Stepwise edits to a nanobody against a glucose-specific EIIA domain

The target was the EIIA type-1 domain of the PTS glucose-specific EIIBCA component from Corynebacterium glutamicum.

Target sequence: DPIFAAGKLGPGIAIEPTGNTVVAPADATVILVQKSGHAVALRLESGVELLIHIGLDTVQLGGEGFKVHVERKQQVKAGDPLITFDPEFIRSKNLPLITPVVVSN

Starting nanobody, numbered sequentially along the chain: EVQLVESGGGLVQPGRSLTLSCAASGFTVSRYVMGWYRQAPGKQRELVAAIIGGGTSYADSVKGRFTISRDNAKNSIYLQMNSLRPEDTALYYCARIDFTPELKQTPVWGQGTQVTVSS

Predicted structure:
């Protein structure tokens, strides 16, 4: 199941993923994809900028366990896949998968 | 000024319970990703539990035994630790887990409270 990032915006909103793929919550432009594939930032048509960070401390995985489907400047529509991750691998490293969604502007 | 003050650590026997507290000042805990980390001697600091909004998440090693919670009136978070094991021995830190626009996770730390699980 895709992860739906919704709810109130602020310093931190989080979802617990039920599947293995983070999807765009709305039509947007990709602003940034972290080099290690665990985080992505989007600019929505409204001008709102969202940061989606898969799990906590997942930068330490160095890209292992993540597959990025998008690149900087790419236009995406709601529901388009952004990043697929391997939940069993991440949990094997004792890392939680709660996924913050944060307004960055 | 942002401050996080942990308390509630101590020496306990295996199988027993302990509750850690973290009193926050300078910000409202309910508006941030908050977590508990631990660091055992010779090991890296690791996240054990996190809370944001209505959601909680746990490292697999503590799932089912530890519970993170938040009291908005006291601007505090807690870690209830049940069925404690010697491997839970560590310095436990409360953290506010911030993110930069460059997608970097940048925690703000407390001083830590020691938990020792031993016969």

All structures and outcomes here reflect a computational model's view of the interface, not laboratory measurements.

Step 1 was Gln105Pro in the binder's CDR3, where the glutamine lay against target Leu56 and Asp57 and hydrogen-bonded to the aspartate's side chain and backbone. In short, predicted binding was far worse. The variant could not be placed reliably, perhaps because proline cannot donate those hydrogen bonds.

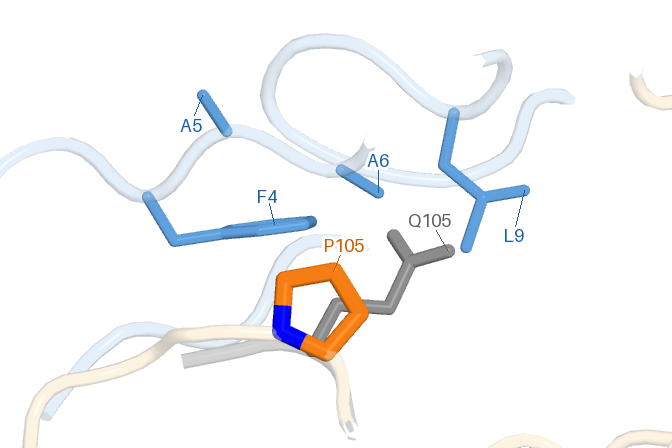
Gln105Pro, with the old binder overlaid on the new pose, the old side chain gray, the new one orange, and target Phe4, Ala5, Ala6 and Leu9 blue. In every panel, a dashed line is a polar contact in that particular model; only those that persist from model to model count as bonds in the text.

Step 2, Gly55Leu, replaced a CDR2 glycine that grazed target Ile98. The edit appeared highly unfavorable to modelled binding. No dependable pose emerged to explain why, and the starting sequence remained the working design.

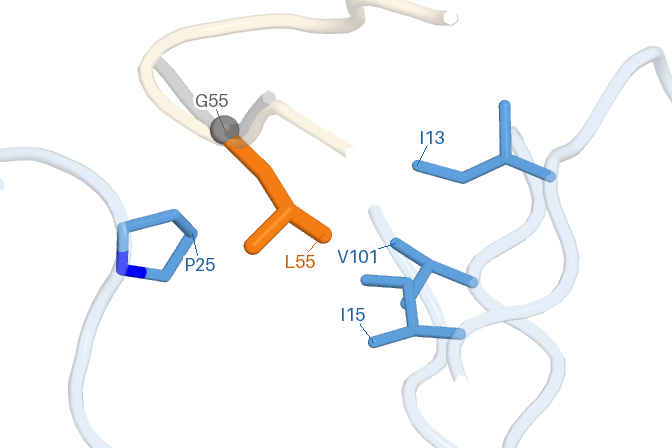
Gly55Leu, with the old binder overlaid on the new pose and target Ile13, Ile15, Pro25 and Val101 drawn.

Step 3, Arg31Lys/Tyr32Asn/Gly55Phe, changed the same glycine and two CDR1 residues that rested on target Pro11. The modelled variant bound slightly more favorably, and it became the working design. Lys31 and Asn32 only brushed the target around Ala5 and Ala6, while Phe55 met target Pro2 and Ile98. This nonpolar contact may have helped, although no edit was isolated.

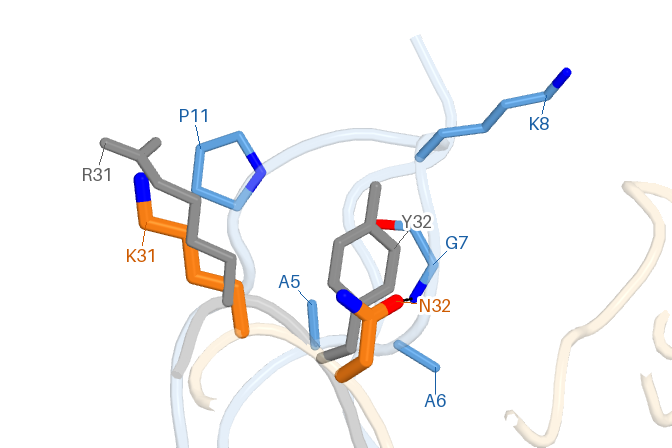
Arg31Lys/Tyr32Asn with target Ala5, Ala6, Gly7 and Pro11.

Step 4 was Lys31Arg/Val33Ile/Ile52Val. Lys31 lay near target Ala5 and Ala6, Val33 in CDR1 touched Pro100, and Ile52 in CDR2 touched Phe4, Ile98 and Pro100. The set amounted to a large loss for predicted binding. The pose was uncertain, and the loss could not be assigned to one edit.

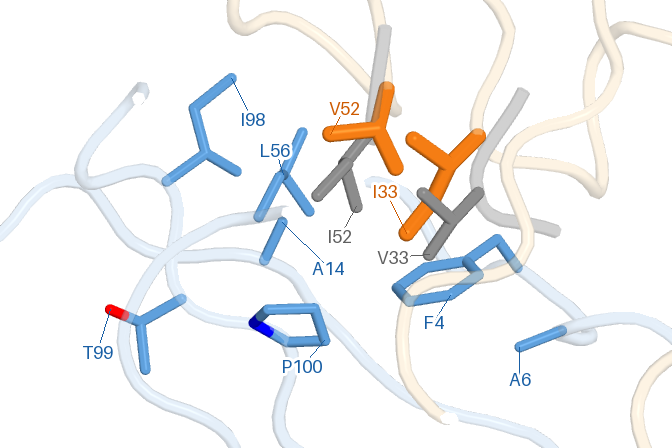
Val33Ile/Ile52Val with target Phe4, Ala14, Ile98 and Pro100.

Step 5 made Ile52Val alone, shortening the side chain that met target Phe4, Ile98 and Pro100. With this edit, computed affinity fell. No reliable pose was found, so the lost methyl group may have helped seat this version of the binder.

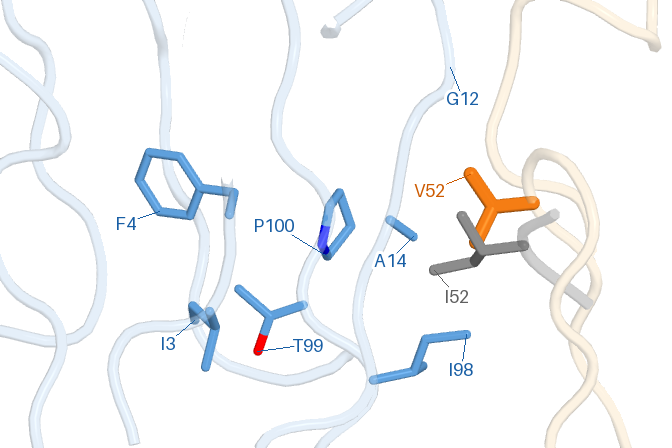
Ile52Val with target Phe4, Ala14, Ile98 and Pro100.

Step 6, Gly53Leu, altered a CDR2 residue with no persistent target contact. The prediction, in brief, was much worse binding. The model settled on no clear arrangement, possibly because the loop needed the small size or flexibility of glycine.

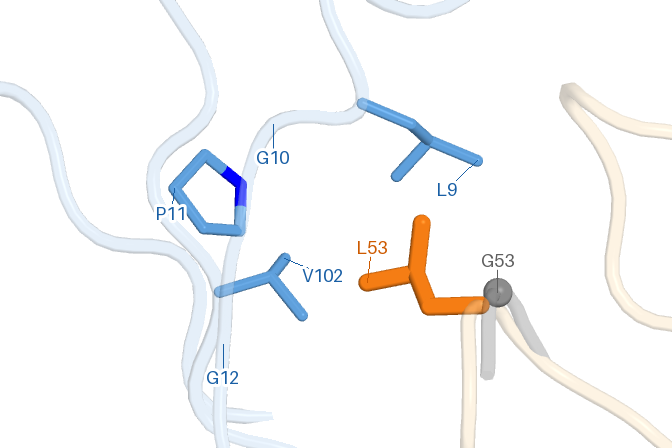
Gly53Leu, with the old binder overlaid on the new pose and target Leu9, Pro11 and Val102 drawn.

Step 7, Ala50Phe, enlarged a CDR2 residue that lightly touched target Leu56. In the working design, it seemed strongly unfavorable to predicted binding. The complex was poorly defined, suggesting too little room for a ring.

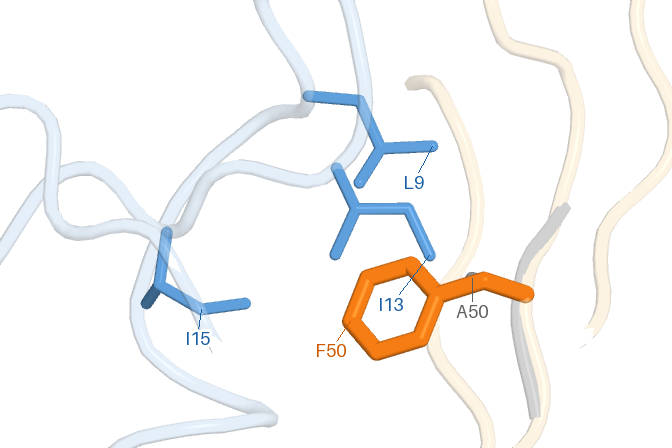
Ala50Phe, with the old binder overlaid on the new pose and target Leu9, Ile13 and Ile15 drawn.

Step 8 made Val33Ile alone, at the CDR1 contact with target Pro100. The modelled variant bound more favorably than the working design and replaced it. Ile33 kept Pro100 and also reached target Phe4, so its extra methyl group probably filled out the hydrophobic contact.

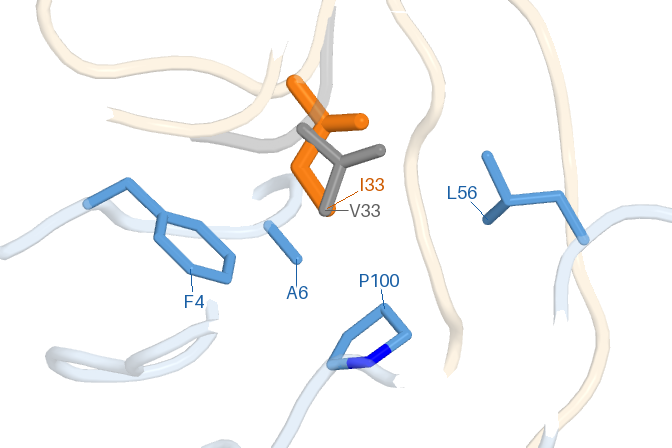
Val33Ile with target Phe4, Ala6, Leu56 and Pro100.

Step 9 was Lys31Tyr/Ile97Leu/Phe99Val. Lys31 shared a backbone hydrogen bond with target Ala5. In CDR3, Ile97 skimmed target Ala6 and Leu56, and Phe99 lay against Ala6, His53 and Pro100. On balance, this was probably a loss for predicted binding, and it was not kept. In a shifted pose, Tyr31 touched target Ala5 and formed backbone bonds with Ala6 and Gly7, and Leu97 met Leu56, but Val99 retained only His53. The gains may not have offset removal of the Phe99 ring.

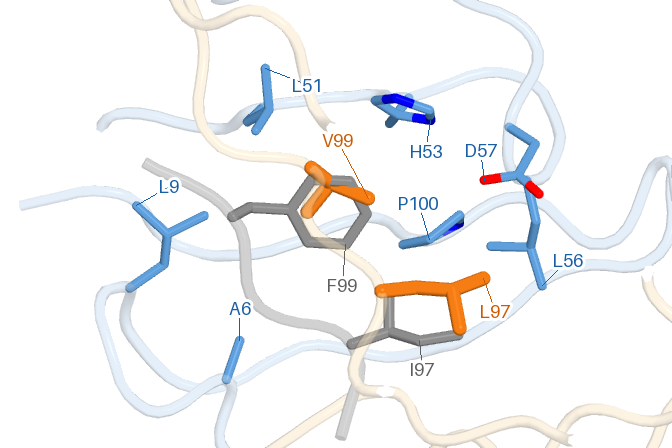
Ile97Leu/Phe99Val with target Ala6, His53, Leu56 and Pro100.

Step 10, Phe99Thr/Pro101Tyr/Leu103Tyr, changed the same phenylalanine and two more CDR3 residues. Pro101 touched target Leu9, and Leu103 sat among target Leu32, Gln34, Ala39, Val40, Ala41 and Leu51. With these edits, predicted affinity fell sharply. The binder moved, Thr99 held only His53, and framework hydrogen bonds to target Asn94 disappeared. Tyr103 made no stable contact, while Tyr101 took over part of the leucine's site. That largely nonpolar pocket may have been too tight for tyrosine at position 103.

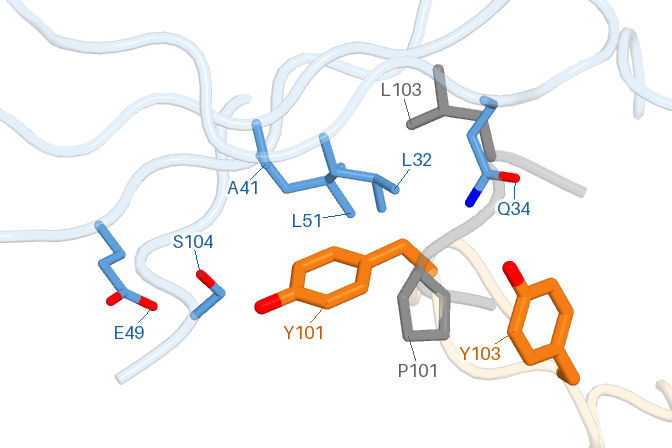
Pro101Tyr/Leu103Tyr, with the old binder overlaid on the new pose and target Leu32, Gln34, Ala41 and Leu51 drawn.

Step 11 was Ile52Val/Glu102Leu/Pro107Tyr. Ile52 by then touched target Phe4, Ala14 and Ile98. In CDR3, the Glu102 backbone bonded to target Gln34, and Pro107 had no lasting contact. Put briefly, predicted binding was better, and all three edits were carried forward. Val52 kept the same neighbors, Leu102 added contact with target Leu32 while preserving the backbone bond, and Tyr107 hydrogen-bonded to target Asp57. Binder Gln105 gained contact with Leu56, although framework Glu46 and Ser61 lost bonds to target Asn94. Since Ile52Val alone had been unfavorable earlier, one or both CDR3 edits plausibly supplied the gain.

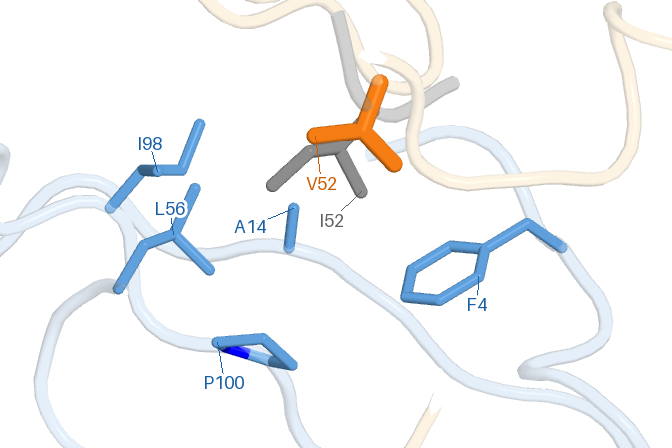
Ile52Val with target Phe4, Ala14, Leu56, Ile98 and Pro100.

Step 12, Pro101Ser, replaced the CDR3 proline resting on target Leu9. It seemed unfavorable to computed binding, though with some doubt, and was dropped. Serine only grazed target Leu9, Leu32 and Leu51, and binder Phe55 lost Ile98. Proline may have provided both nonpolar surface and loop rigidity.

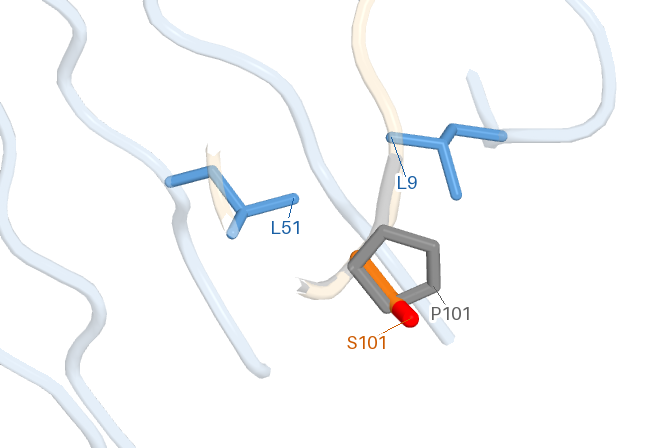
Pro101Ser with target Leu9 and Leu51.

Step 13, Leu102Val, shortened the CDR3 residue that engaged target Leu32 and Gln34. The variant was predicted to bind less favorably than the working design. Valine kept both interactions, but the pose shifted and binder Ile33 and Val52 lost target Phe4. The local contacts did not explain this movement.

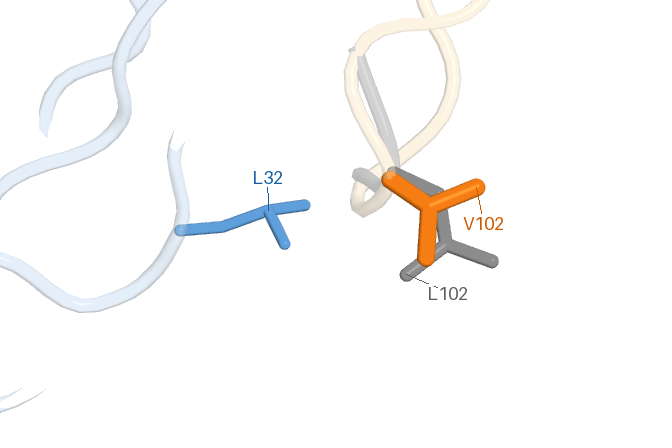
Leu102Val with target Leu32.

Step 14, Gln105Arg, exchanged the glutamine that touched target Leu56 and hydrogen-bonded to Asp57. This read as a major loss for predicted binding. No trustworthy pose remained, despite a charge complementary to the aspartate. Together with the proline result, this suggested that glutamine's length and amide geometry mattered.

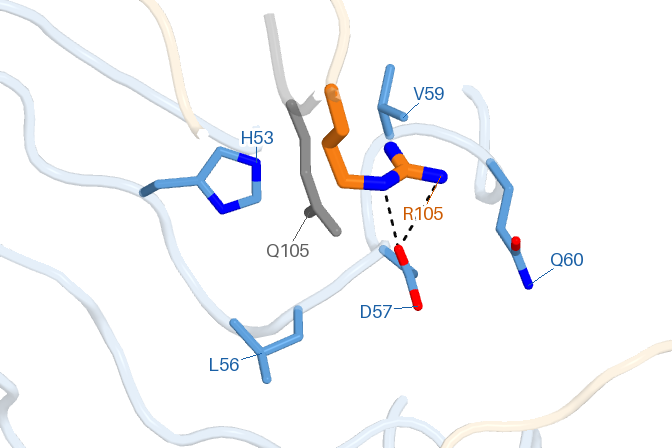
Gln105Arg with target His53, Leu56, Asp57 and Gln60.

Step 15 made Phe99Val alone, removing the ring that lay on target His53 and Pro100. Expected affinity dropped steeply. Val99 touched target Leu51 and His53 but not Pro100, and the displaced binder lost its Lys31 bond to Ala5 and the Phe4 contacts of Ile33 and Val52. The large ring probably helped fix the binder's orientation, as every variant with a smaller residue here had shifted.

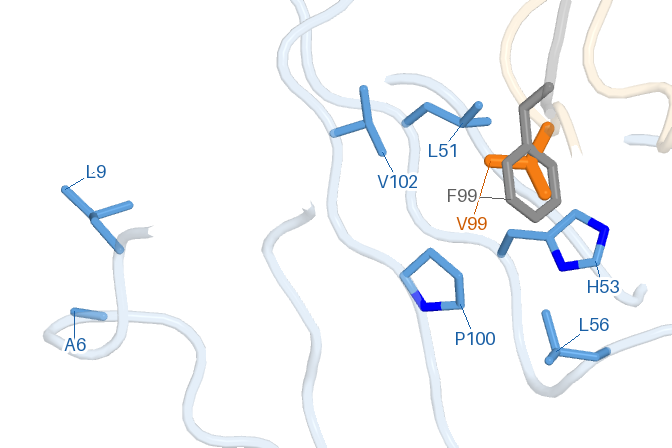
Phe99Val with target Leu51, His53, Leu56 and Pro100.

Step 16 was Asn32Tyr/Ile33Val/Pro101Val. Asn32 lightly touched target Phe4, Ala5 and Gly7, Ile33 met Phe4 and Pro100, and Pro101 met Leu9. In sum, predicted binding was about the same, and the working design stood. The pose changed, with Tyr32 near target Ile13, Val33 against Leu56 and Pro100, and Val101 making only glancing contacts. New CDR2 interactions with target Gly10, Pro11 and Ile13 may have balanced losses at Phe4 and Ala5.

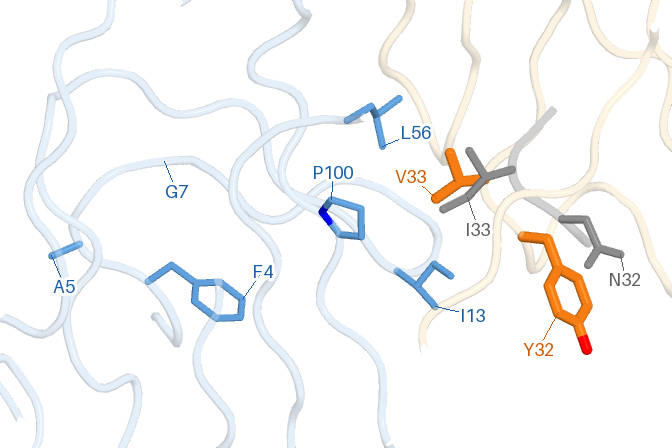
Asn32Tyr/Ile33Val with target Phe4, Ala5, Ile13, Leu56 and Pro100.

Step 17 was Lys31Arg/Thr100Asp/Lys104Arg. Lys31 bonded through its backbone to target Ala5, while in CDR3 Thr100 brushed target Leu9 and Leu51 and Lys104 brushed Gln34. The combination appeared unfavorable to modelled binding and was not retained. The edited positions kept their contacts, but binder Pro101, Leu102 and Ala59 lost their packing against target Leu9, Leu32 and Asn94, respectively. A charged aspartate beside target leucines was one possible cause, though it was not tested alone.

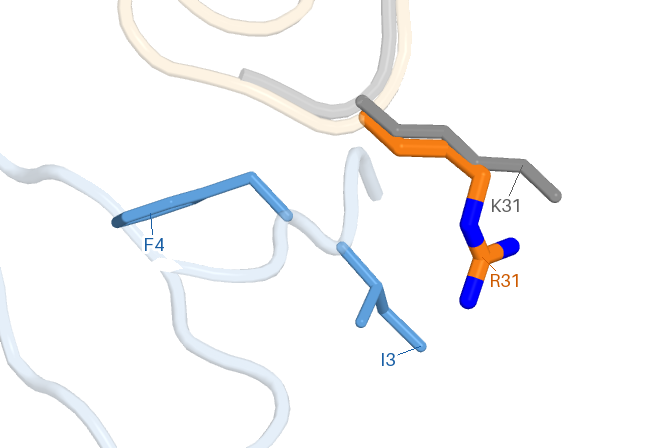
Lys31Arg with target Ile3 and Phe4.

The best design overall came from step 11. It carried Arg31Lys/Tyr32Asn/Val33Ile/Ile52Val/Gly55Phe/Glu102Leu/Pro107Tyr and was predicted to bind far better than the starting nanobody, with a confidently modelled interface.

Final sequence: EVQLVESGGGLVQPGRSLTLSCAASGFTVSKNIMGWYRQAPGKQRELVAAIVGGFTSYADSVKGRFTISRDNAKNSIYLQMNSLRPEDTALYYCARIDFTPLLKQTYVWGQGTQVTVSS

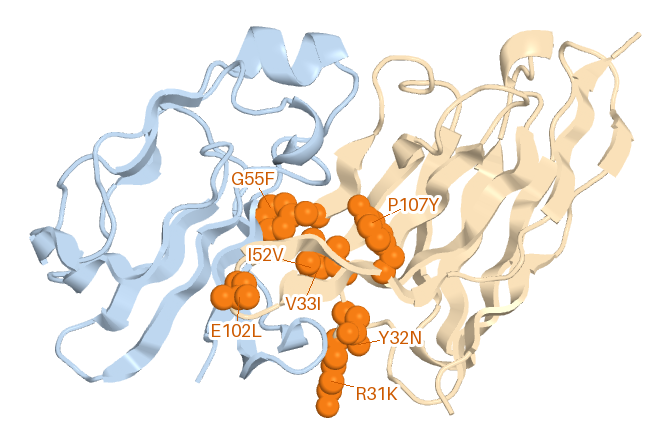
The final complex, with the target pale blue, the binder pale orange, and side chains that differ from the start as orange spheres.

Against this target, the predictions favored closely fitted hydrophobic side chains, led by CDR3. These were an aromatic ring at binder position 99 against target His53 and Pro100, leucine at 103 in the pocket around Ala41 and Leu51, leucine at 102 beside Leu32, and probably proline at 101 on Leu9. Branched aliphatic residues at binder positions 33 and 52 covered the surface around target Phe4, with isoleucine preferred at 33 when tested alone, and Phe55 extended the coverage to Pro2.

The favored polar contacts centered on target Asp57, which accepted hydrogen bonds from the binder's neutral Gln105, Tyr107 and framework Tyr37. Binder Leu47 and Ile97 covered the adjacent Leu56, and the backbones of binder residues 31, 60 and 102 bonded to target Ala5, Asn94 and Gln34, respectively. The predictions disfavored bulky residues at binder positions 50 and 53, small ones at 99, valine at 102, and proline or arginine at 105. Positions 52 and 55 called for caution, since Ile52Val and Gly55Leu were each unfavorable alone, whereas Val52 and Phe55 were accepted alongside other edits.